# A minibinder against a DUF1330 domain-containing protein

The target is a DUF1330 domain-containing protein from Alphaproteobacteria, and the sequence used here may represent one domain of it.

Target sequence: MTQANELEDAALEEATQAIGEGPVVMVNLIRFRDTPNYAHDFAEVKPDSRSGYYEGYVGGFYAACEEVGVTPQLVYAGQRIHSLLAGPDDNWDDIVVVRYESFADLRAILDSDVYACRAKPHRFAVVADWRFIATRTR

Starting minibinder, 92 residues: GKLPDDVEFTPEQAERFGELLWEVIKGYDFSPSSLEFLRNVLRFFVKNMEKTALSLRQIGQTLYFYMPALGADVDEEEFEKKVEEIIEKVAQ

This is the structural model for those sequences.
Amino acid sequence: MTQANELEDAALEEATQAIGEGPVVMVNLIRFRDTPNYAHDFAEVKPDSRSGYYEGYVGGFYAACEEVGVTPQLVYAGQRIHSLLAGPDDNWDDIVVVRYESFADLRAILDSDVYACRAKPHRFAVVADWRFIATRTR
Amino acid sequence: GKLPDDVEFTPEQAERFGELLWEVIKGYDFSPSSLEFLRNVLRFFVKNMEKTALSLRQIGQTLYFYMPALGADVDEEEFEKKVEEIIEKVAQ
Repeated sequence: MTQANELEDAALEEATQAIGEGPVVMVNLIRFRDTPNYAHDFAEVKPDSRSGYYEGYVGGFYAACEEVGVTPQLVYAGQRIHSLLAGPDDNWDDIVVVRYESFADLRAILDSDVYACRAKPHRFAVVADWRFIATRTR
Repeated sequence: GKLPDDVEFTPEQAERFGELLWEVIKGYDFSPSSLEFLRNVLRFFVKNMEKTALSLRQIGQTLYFYMPALGADVDEEEFEKKVEEIIEKVAQ
């Protein structure tokens, strides 16, 4: 029983070694579910996937940031207008780009109880597909 | 022109920036849940500005990035001008 958008511990450990120290810029490619799929007993449901992502997930993400003492920088957020060149799997809905002072800062957020309780349920409910790509400004 | 990004602001100036920017945001036709989200994001960045390299202008830009996703028709150039006016006020 594997959730398609779950970050595995082994993948996070490999990423830690590959990224190394210093600032990292994370690129998020997001495809939303047509209809949110919230767990039955989750109290903070949102009526559509985009509000679930931005109000729910991003709201919970910032709460987790505050708990662990990390302040990421939003570099860009945008919605796809049109794909000029794309394969059949490349029609992502939104692109969100976030800079962290280190990958360890990102891991601290993702490992927090606040993220697990307040952010992650929204992400599982509203994100159909997700690419989470670490980059560095040259 | 805009004030340089290397101008340092006190925590009191950042708080006043947050208060003035919130009055601007409240003037747009956001839903109550969207307003609560935007207020929380603004408070987060204002509270934590002294611990980051972020400028007041970057805080304003962050708020703007979320606004189209929340459904209100906010003109980017008009919003940027309001942010710059507030930065100038708190810099005095």

The site on the target spans a helical stretch, a loop and a strand. The helical part presents Tyr54, Val58, Gly59, Tyr62 and Cys65, along with the acidic Glu55 and Glu66. The loop carries Thr71 and Pro72, and the strand runs from Gln73 through Leu74 to Ala77. The binder faces this surface with its second and third helices.

All structures and binding effects described here are computed, and none has been measured. Each mutant is built on and compared with the baseline, meaning the best design so far, and a substitution carries forward only when its mutant becomes the new baseline.

## Helix 2 and its adjoining loop, near target Glu66 and Thr71

The substitution p.Phe44Trp is predicted to impair binding severely. In the starting design, Phe44 on binder helix 2 rests against target Tyr62, Cys65, Glu66 and Thr71, where the target helix gives way to the loop. With tryptophan, the binder cannot be placed reliably on the target, so there are no new contacts to interpret. Aromatic character alone seems insufficient, perhaps because the larger indole does not fit this recess.

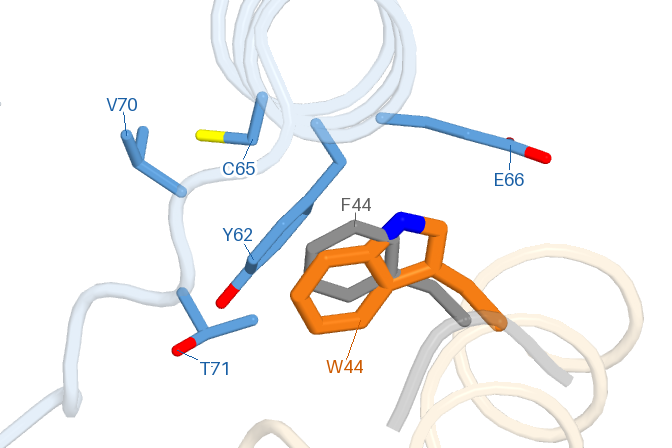
Close-up of p.Phe44Trp, with the old side chain in gray, the new one in orange, and target Tyr62, Cys65, Glu66, Val70 and Thr71 in blue. Only one of the repeated predictions is pictured each time, with dashes for its possible hydrogen bonds; the text goes by what most predictions agree on, which may be fewer bonds.

A lysine at the same position, p.Phe44Lys, is also expected to hurt greatly. Lysine could in principle pair with target Glu66, but no dependable bound arrangement emerges. A flexible, charged chain is probably a poor replacement for a flat ring against target Tyr62 and Cys65.

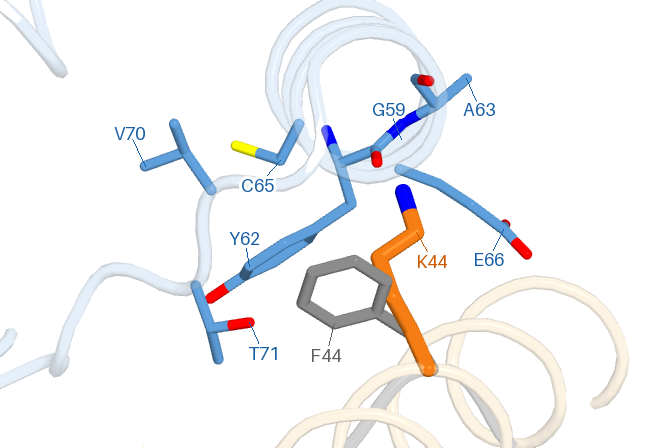
The p.Phe44Lys mutant laid onto the earlier design's pose, with target residues including Tyr62, Cys65, Glu66 and Thr71.

With p.Phe44Asn, predicted binding is again heavily impaired. The position of the binder is uncertain here too, and a short polar amide is unlikely to cover the surface that the phenyl ring did. Taken together, the larger, charged and smaller replacements suggest that this spot needs both the shape and the nonpolar face of phenylalanine. The starting design remains the baseline.

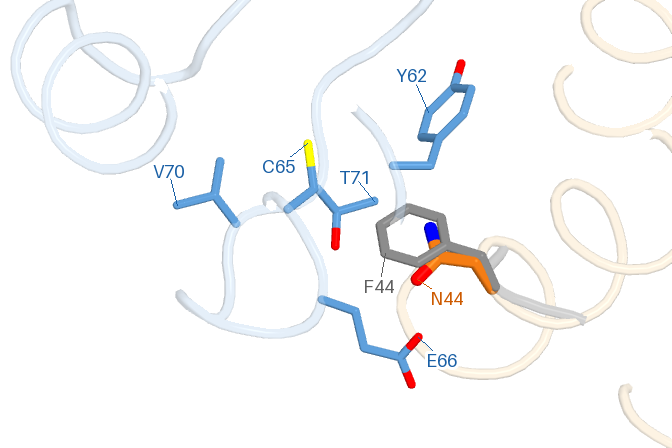
The p.Phe44Asn mutant overlaid on the earlier design's pose, beside target Tyr62, Cys65, Glu66, Val70 and Thr71.

The mutant p.Met49Ala is predicted to improve binding. Binder residue 49 lies in the loop after helix 2, and neither methionine nor alanine keeps a consistent contact with the target, so the contacts do not explain the gain. An indirect effect on how the loop settles is possible. Ala49 is carried forward in the new baseline.

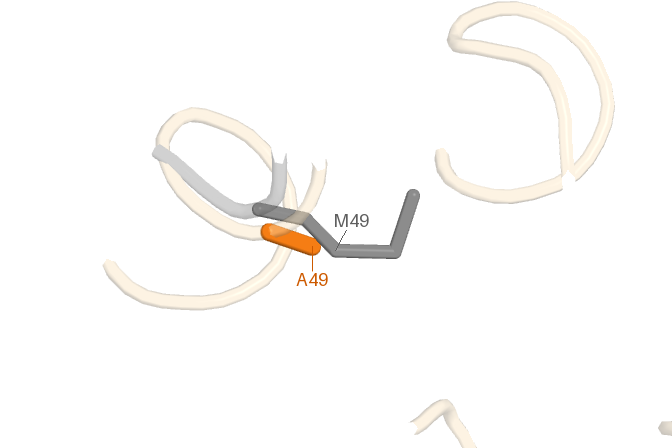
Close-up of p.Met49Ala, with no target residue near enough to be drawn.

On that background, p.Asn48Arg is expected to help as well. Binder Asn48, at the end of helix 2, sits against target Thr71, whereas the arginine only grazes Thr71 and Glu66. Elsewhere, binder Lys47 loses its salt bridge to target Glu66, and binder Leu54 loses contact with target Gln73. These thinner contacts offer no direct explanation, although a positive charge near Glu66 or arginine's greater tendency to form a helix could contribute. The baseline now carries p.Asn48Arg+p.Met49Ala.

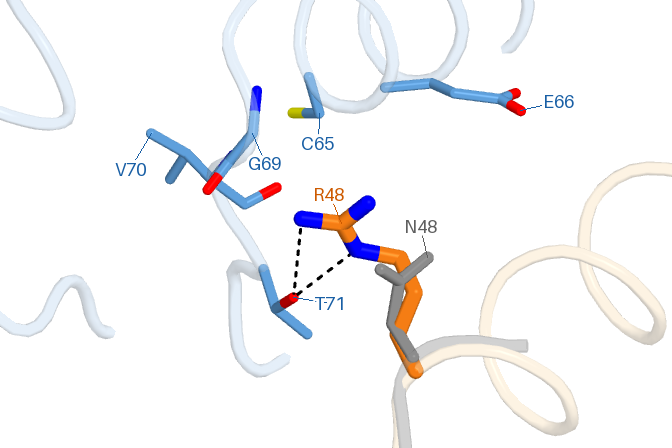
Close-up of p.Asn48Arg with target Cys65, Glu66, Gly69, Val70 and Thr71.

## Helix 3, between the target helix and strand

The substitution p.Tyr66Glu is predicted to impair binding sharply. Binder Tyr66 reaches from helix 3 to target Tyr54, Val58, Tyr62 and Leu74, and it forms a hydrogen bond with Tyr62. It therefore touches both the helix and the strand of the site. The glutamate mutant yields no trustworthy complex, plausibly because it removes the ring and brings a charge to a largely nonpolar patch.

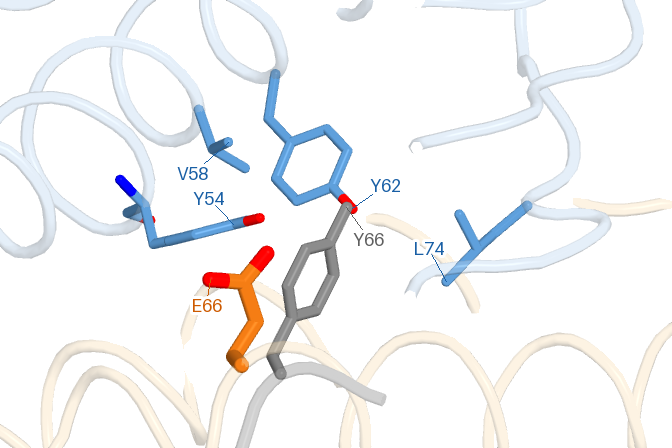
Close-up of p.Tyr66Glu with target Tyr54, Val58, Tyr62 and Leu74.

A nonpolar replacement, p.Tyr66Val, is likewise expected to hurt a great deal. Again the binder finds no convincing placement. Since valine is uncharged, an unwelcome charge cannot account for both results at this position. The likelier common cause is the loss of tyrosine's reach, ring and hydroxyl, whose separate roles these mutants do not resolve. The baseline keeps Tyr66.

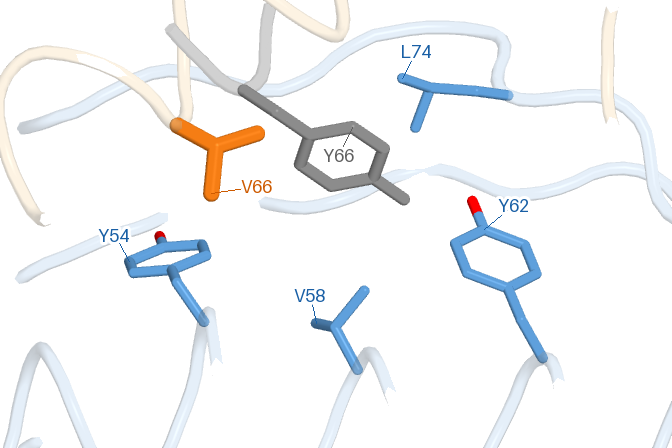
The substitution p.Tyr66Val shown among target Tyr54, Val58, Tyr62 and Leu74.

## Along helix 2, from target Glu55 to Thr71

Introducing proline with p.Phe37Pro is predicted to impair binding. Binder Phe37 lies across target Tyr54, Glu55, Val58 and Gly59, while proline reaches only Glu55. Binder Leu70 also shifts its contact from target Glu55 to Tyr54. Because target Gly59 has no side chain, it probably leaves a shallow hollow that a phenyl ring can cover and proline cannot. Proline may also strain the binder helix, and it is not kept.

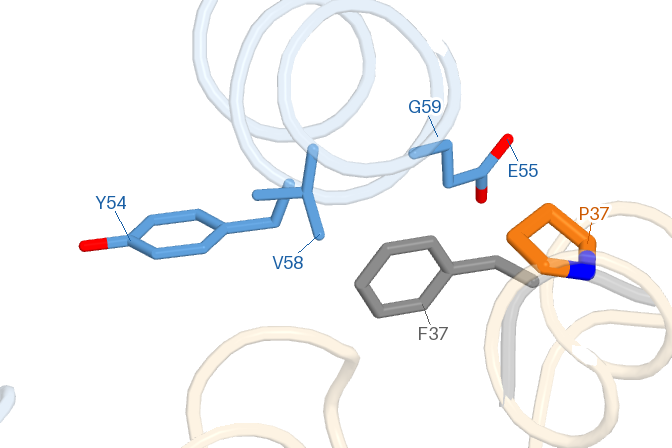
Close-up of p.Phe37Pro with target Tyr54, Glu55, Val58 and Gly59.

For p.Ser33Gly, predicted binding is essentially unchanged. Binder Ser33, early in helix 2, forms a hydrogen bond with target Glu55. Glycine makes only a glancing contact there, and binder Leu70 no longer rests on Glu55. Both interactions appear dispensable in this setting, perhaps because neighbouring binder Ser34 still bonds to the same glutamate. The baseline retains serine.

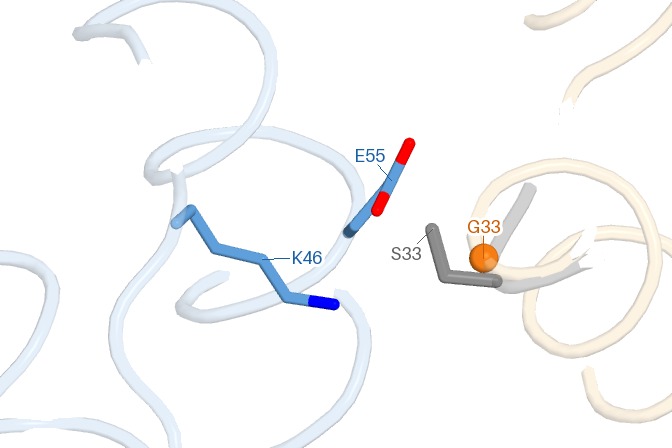
Close-up of p.Ser33Gly with target Lys46 and Glu55.

At the other end of the helix, p.Arg48Leu is expected to hurt badly. The baseline arginine brushes target Glu66 and Thr71, and leucine brushes only Thr71. The salt bridge from binder Lys47 to target Glu66 returns without rescuing the mutant. Such small contact changes do not explain so large a loss. One reading that fits asparagine, arginine and leucine is that this position prefers a polar side chain, especially a positive one near Glu66. Arg48 stays.

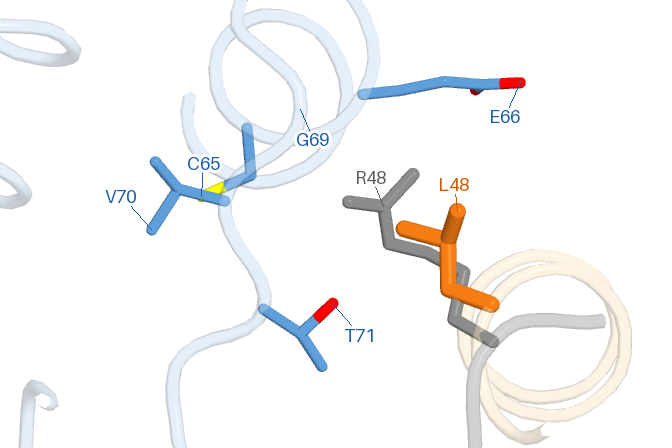
The substitution p.Arg48Leu beside target Cys65, Glu66, Gly69, Val70 and Thr71.

The mutant p.Ser34Trp is predicted to impair binding greatly. Like the serine it replaces, binder Trp34 forms a hydrogen bond with target Glu55, and it adds a contact with target Ser51. Binder Leu70 loses its contact with Glu55, but that also happens in p.Ser33Gly at no evident cost. The contacts thus leave the result unexplained, though a bulky indole may be hard to accommodate at this end of the interface. The baseline is unchanged.

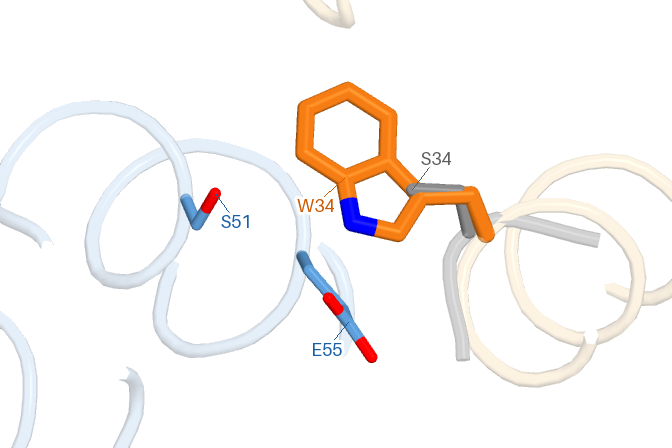
Close-up of p.Ser34Trp with target Ser51 and Glu55.

The substitution p.Ser33Thr is expected neither to help nor to hurt appreciably. Threonine keeps a hydroxyl, and the hydrogen bond to target Glu55 persists. Together with the glycine mutant, this suggests that binder position 33 accepts small residues with or without that bond. Ser33 remains in the baseline.

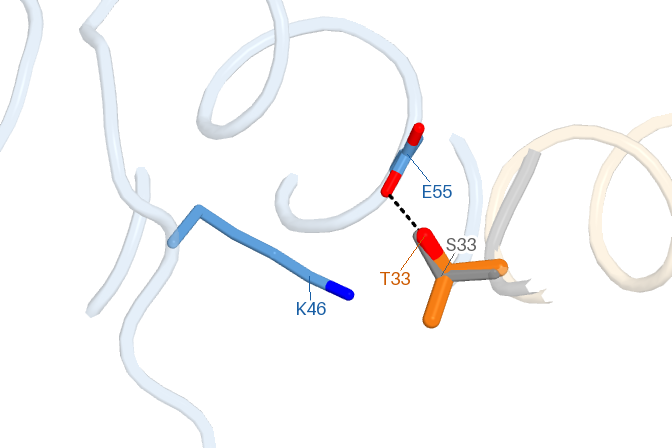
The substitution p.Ser33Thr shown near target Lys46 and Glu55.

With p.Phe37Arg, binding is predicted to be severely impaired. The phenyl ring that covered target Tyr54, Glu55, Val58 and Gly59 is gone, and the modelled complex is too uncertain to show what arginine does instead. Although Glu55 offers an opposite charge, both the arginine and proline results point to broad nonpolar coverage as the main job of binder Phe37, which is retained.

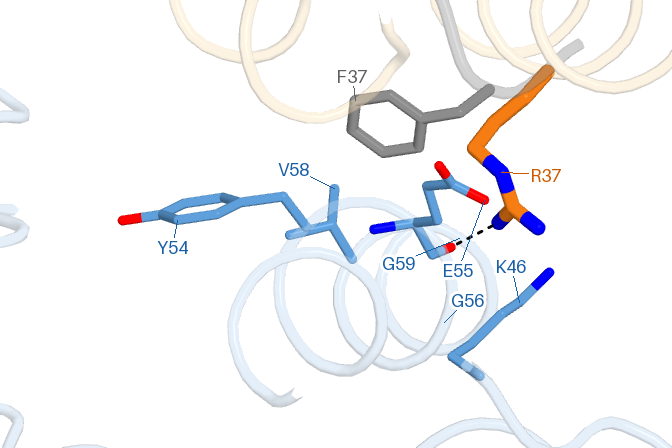
Close-up of p.Phe37Arg with target residues including Tyr54, Glu55, Val58 and Gly59.

The mutant p.Ser34Asn is expected to hurt. Serine's hydrogen bond to target Glu55 gives way to a marginal contact, and binder Leu70 also parts from Glu55. The lost bond may matter, but it cannot be the whole story at position 34, since tryptophan keeps a bond and fares worse. A preference for a small side chain fits both mutants, and the baseline keeps Ser34.

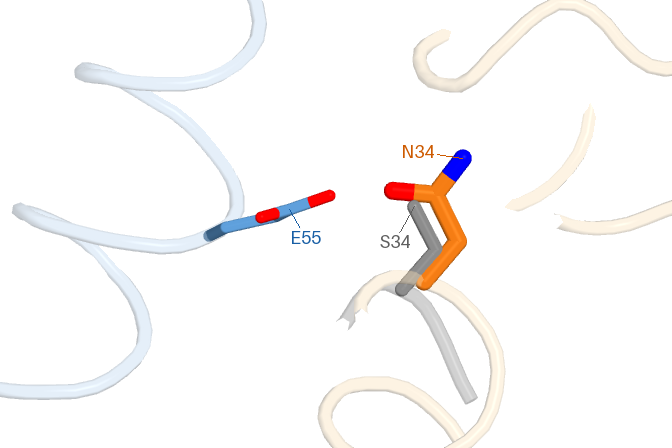
Close-up of p.Ser34Asn with target Glu55.

## Around target Tyr62 and Leu74

Enlarging a helix 2 ring with p.Phe45Trp is predicted to impair binding. Binder Phe45 lies against target Tyr62 and Thr71. Tryptophan keeps those contacts, adds a hydrogen bond to Tyr62, and extends to target Pro72 and Gln73. Meanwhile binder Arg48 settles against Thr71, and binder Phe44 loses the contact with Pro72 that it has in the baseline. The indole may gain its extra surface at the expense of its neighbour's fit. The substitution is not carried forward.

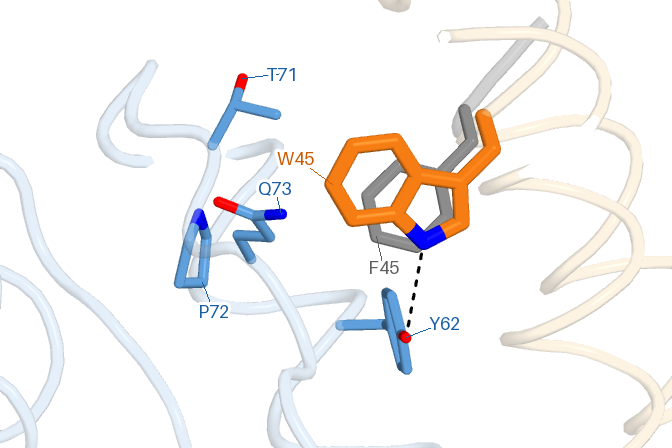
Close-up of p.Phe45Trp with target Tyr62, Thr71, Pro72 and Gln73.

On helix 3, p.Thr62Asp is expected to hurt severely. Binder Thr62 rests against Leu74 of the target strand, and aspartate still touches that leucine. The salt bridge between binder Lys47 and target Glu66 also reappears. The likely problem is the chemistry of the contact: threonine can offer leucine a methyl group, whereas aspartate brings a charge that is costly to shield from water. The baseline keeps threonine.

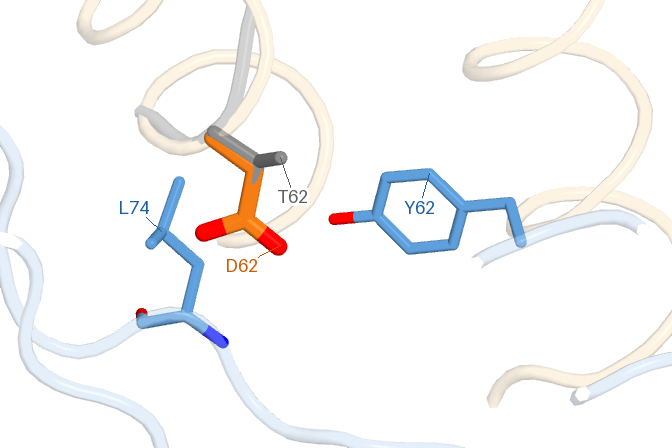
The binder substitution p.Thr62Asp with target Tyr62 and Leu74.

## The whole interface

The best design overall is p.Asn48Arg+p.Met49Ala. It is predicted to bind better than the starting design, and its interface is modelled with confidence.

Final sequence: GKLPDDVEFTPEQAERFGELLWEVIKGYDFSPSSLEFLRNVLRFFVKRAEKTALSLRQIGQTLYFYMPALGADVDEEEFEKKVEEIIEKVAQ

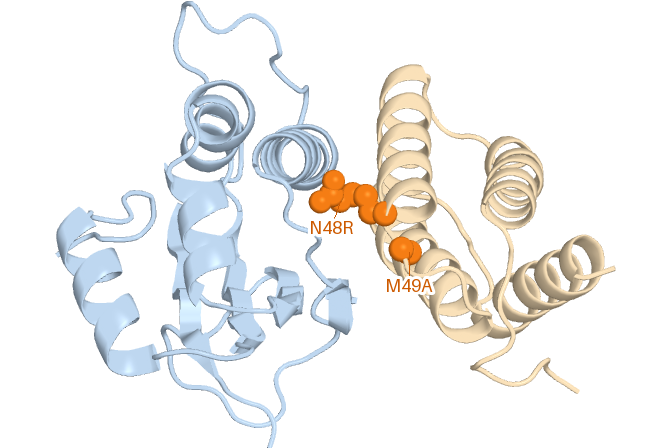
The whole final complex, with the target in pale blue, the binder in pale orange, and the side chains changed by p.Asn48Arg+p.Met49Ala as orange spheres.

The predictions favor a binder that lays well-fitted aromatic rings along the target helix. These are Phe37 over target Val58 and Gly59, Phe44 and Phe45 between target Tyr62 and Thr71, and Tyr66 spanning target Tyr54, Tyr62 and Leu74. Against Leu74, uncharged threonine is strongly preferred to aspartate at binder position 62. Binder Val41, Phe65, Ala69 and Leu70 complete the modelled interface, but their preferences are untested.

At the edges, the predictions favor a small serine at binder position 34 beside target Glu55, while position 33 accepts serine, threonine or glycine. They also favor arginine at binder position 48 and alanine at 49, although neither makes a firm contact with the target.

The changes they disfavor are charged or smaller replacements for the rings at binder positions 37, 44 and 66, tryptophan at 34, 44 or 45, asparagine at 34, leucine at 48 and aspartate at 62. An added contact, hydrogen bond or salt bridge does not by itself signal better predicted binding, since each turns up in a mutant that is expected to hurt.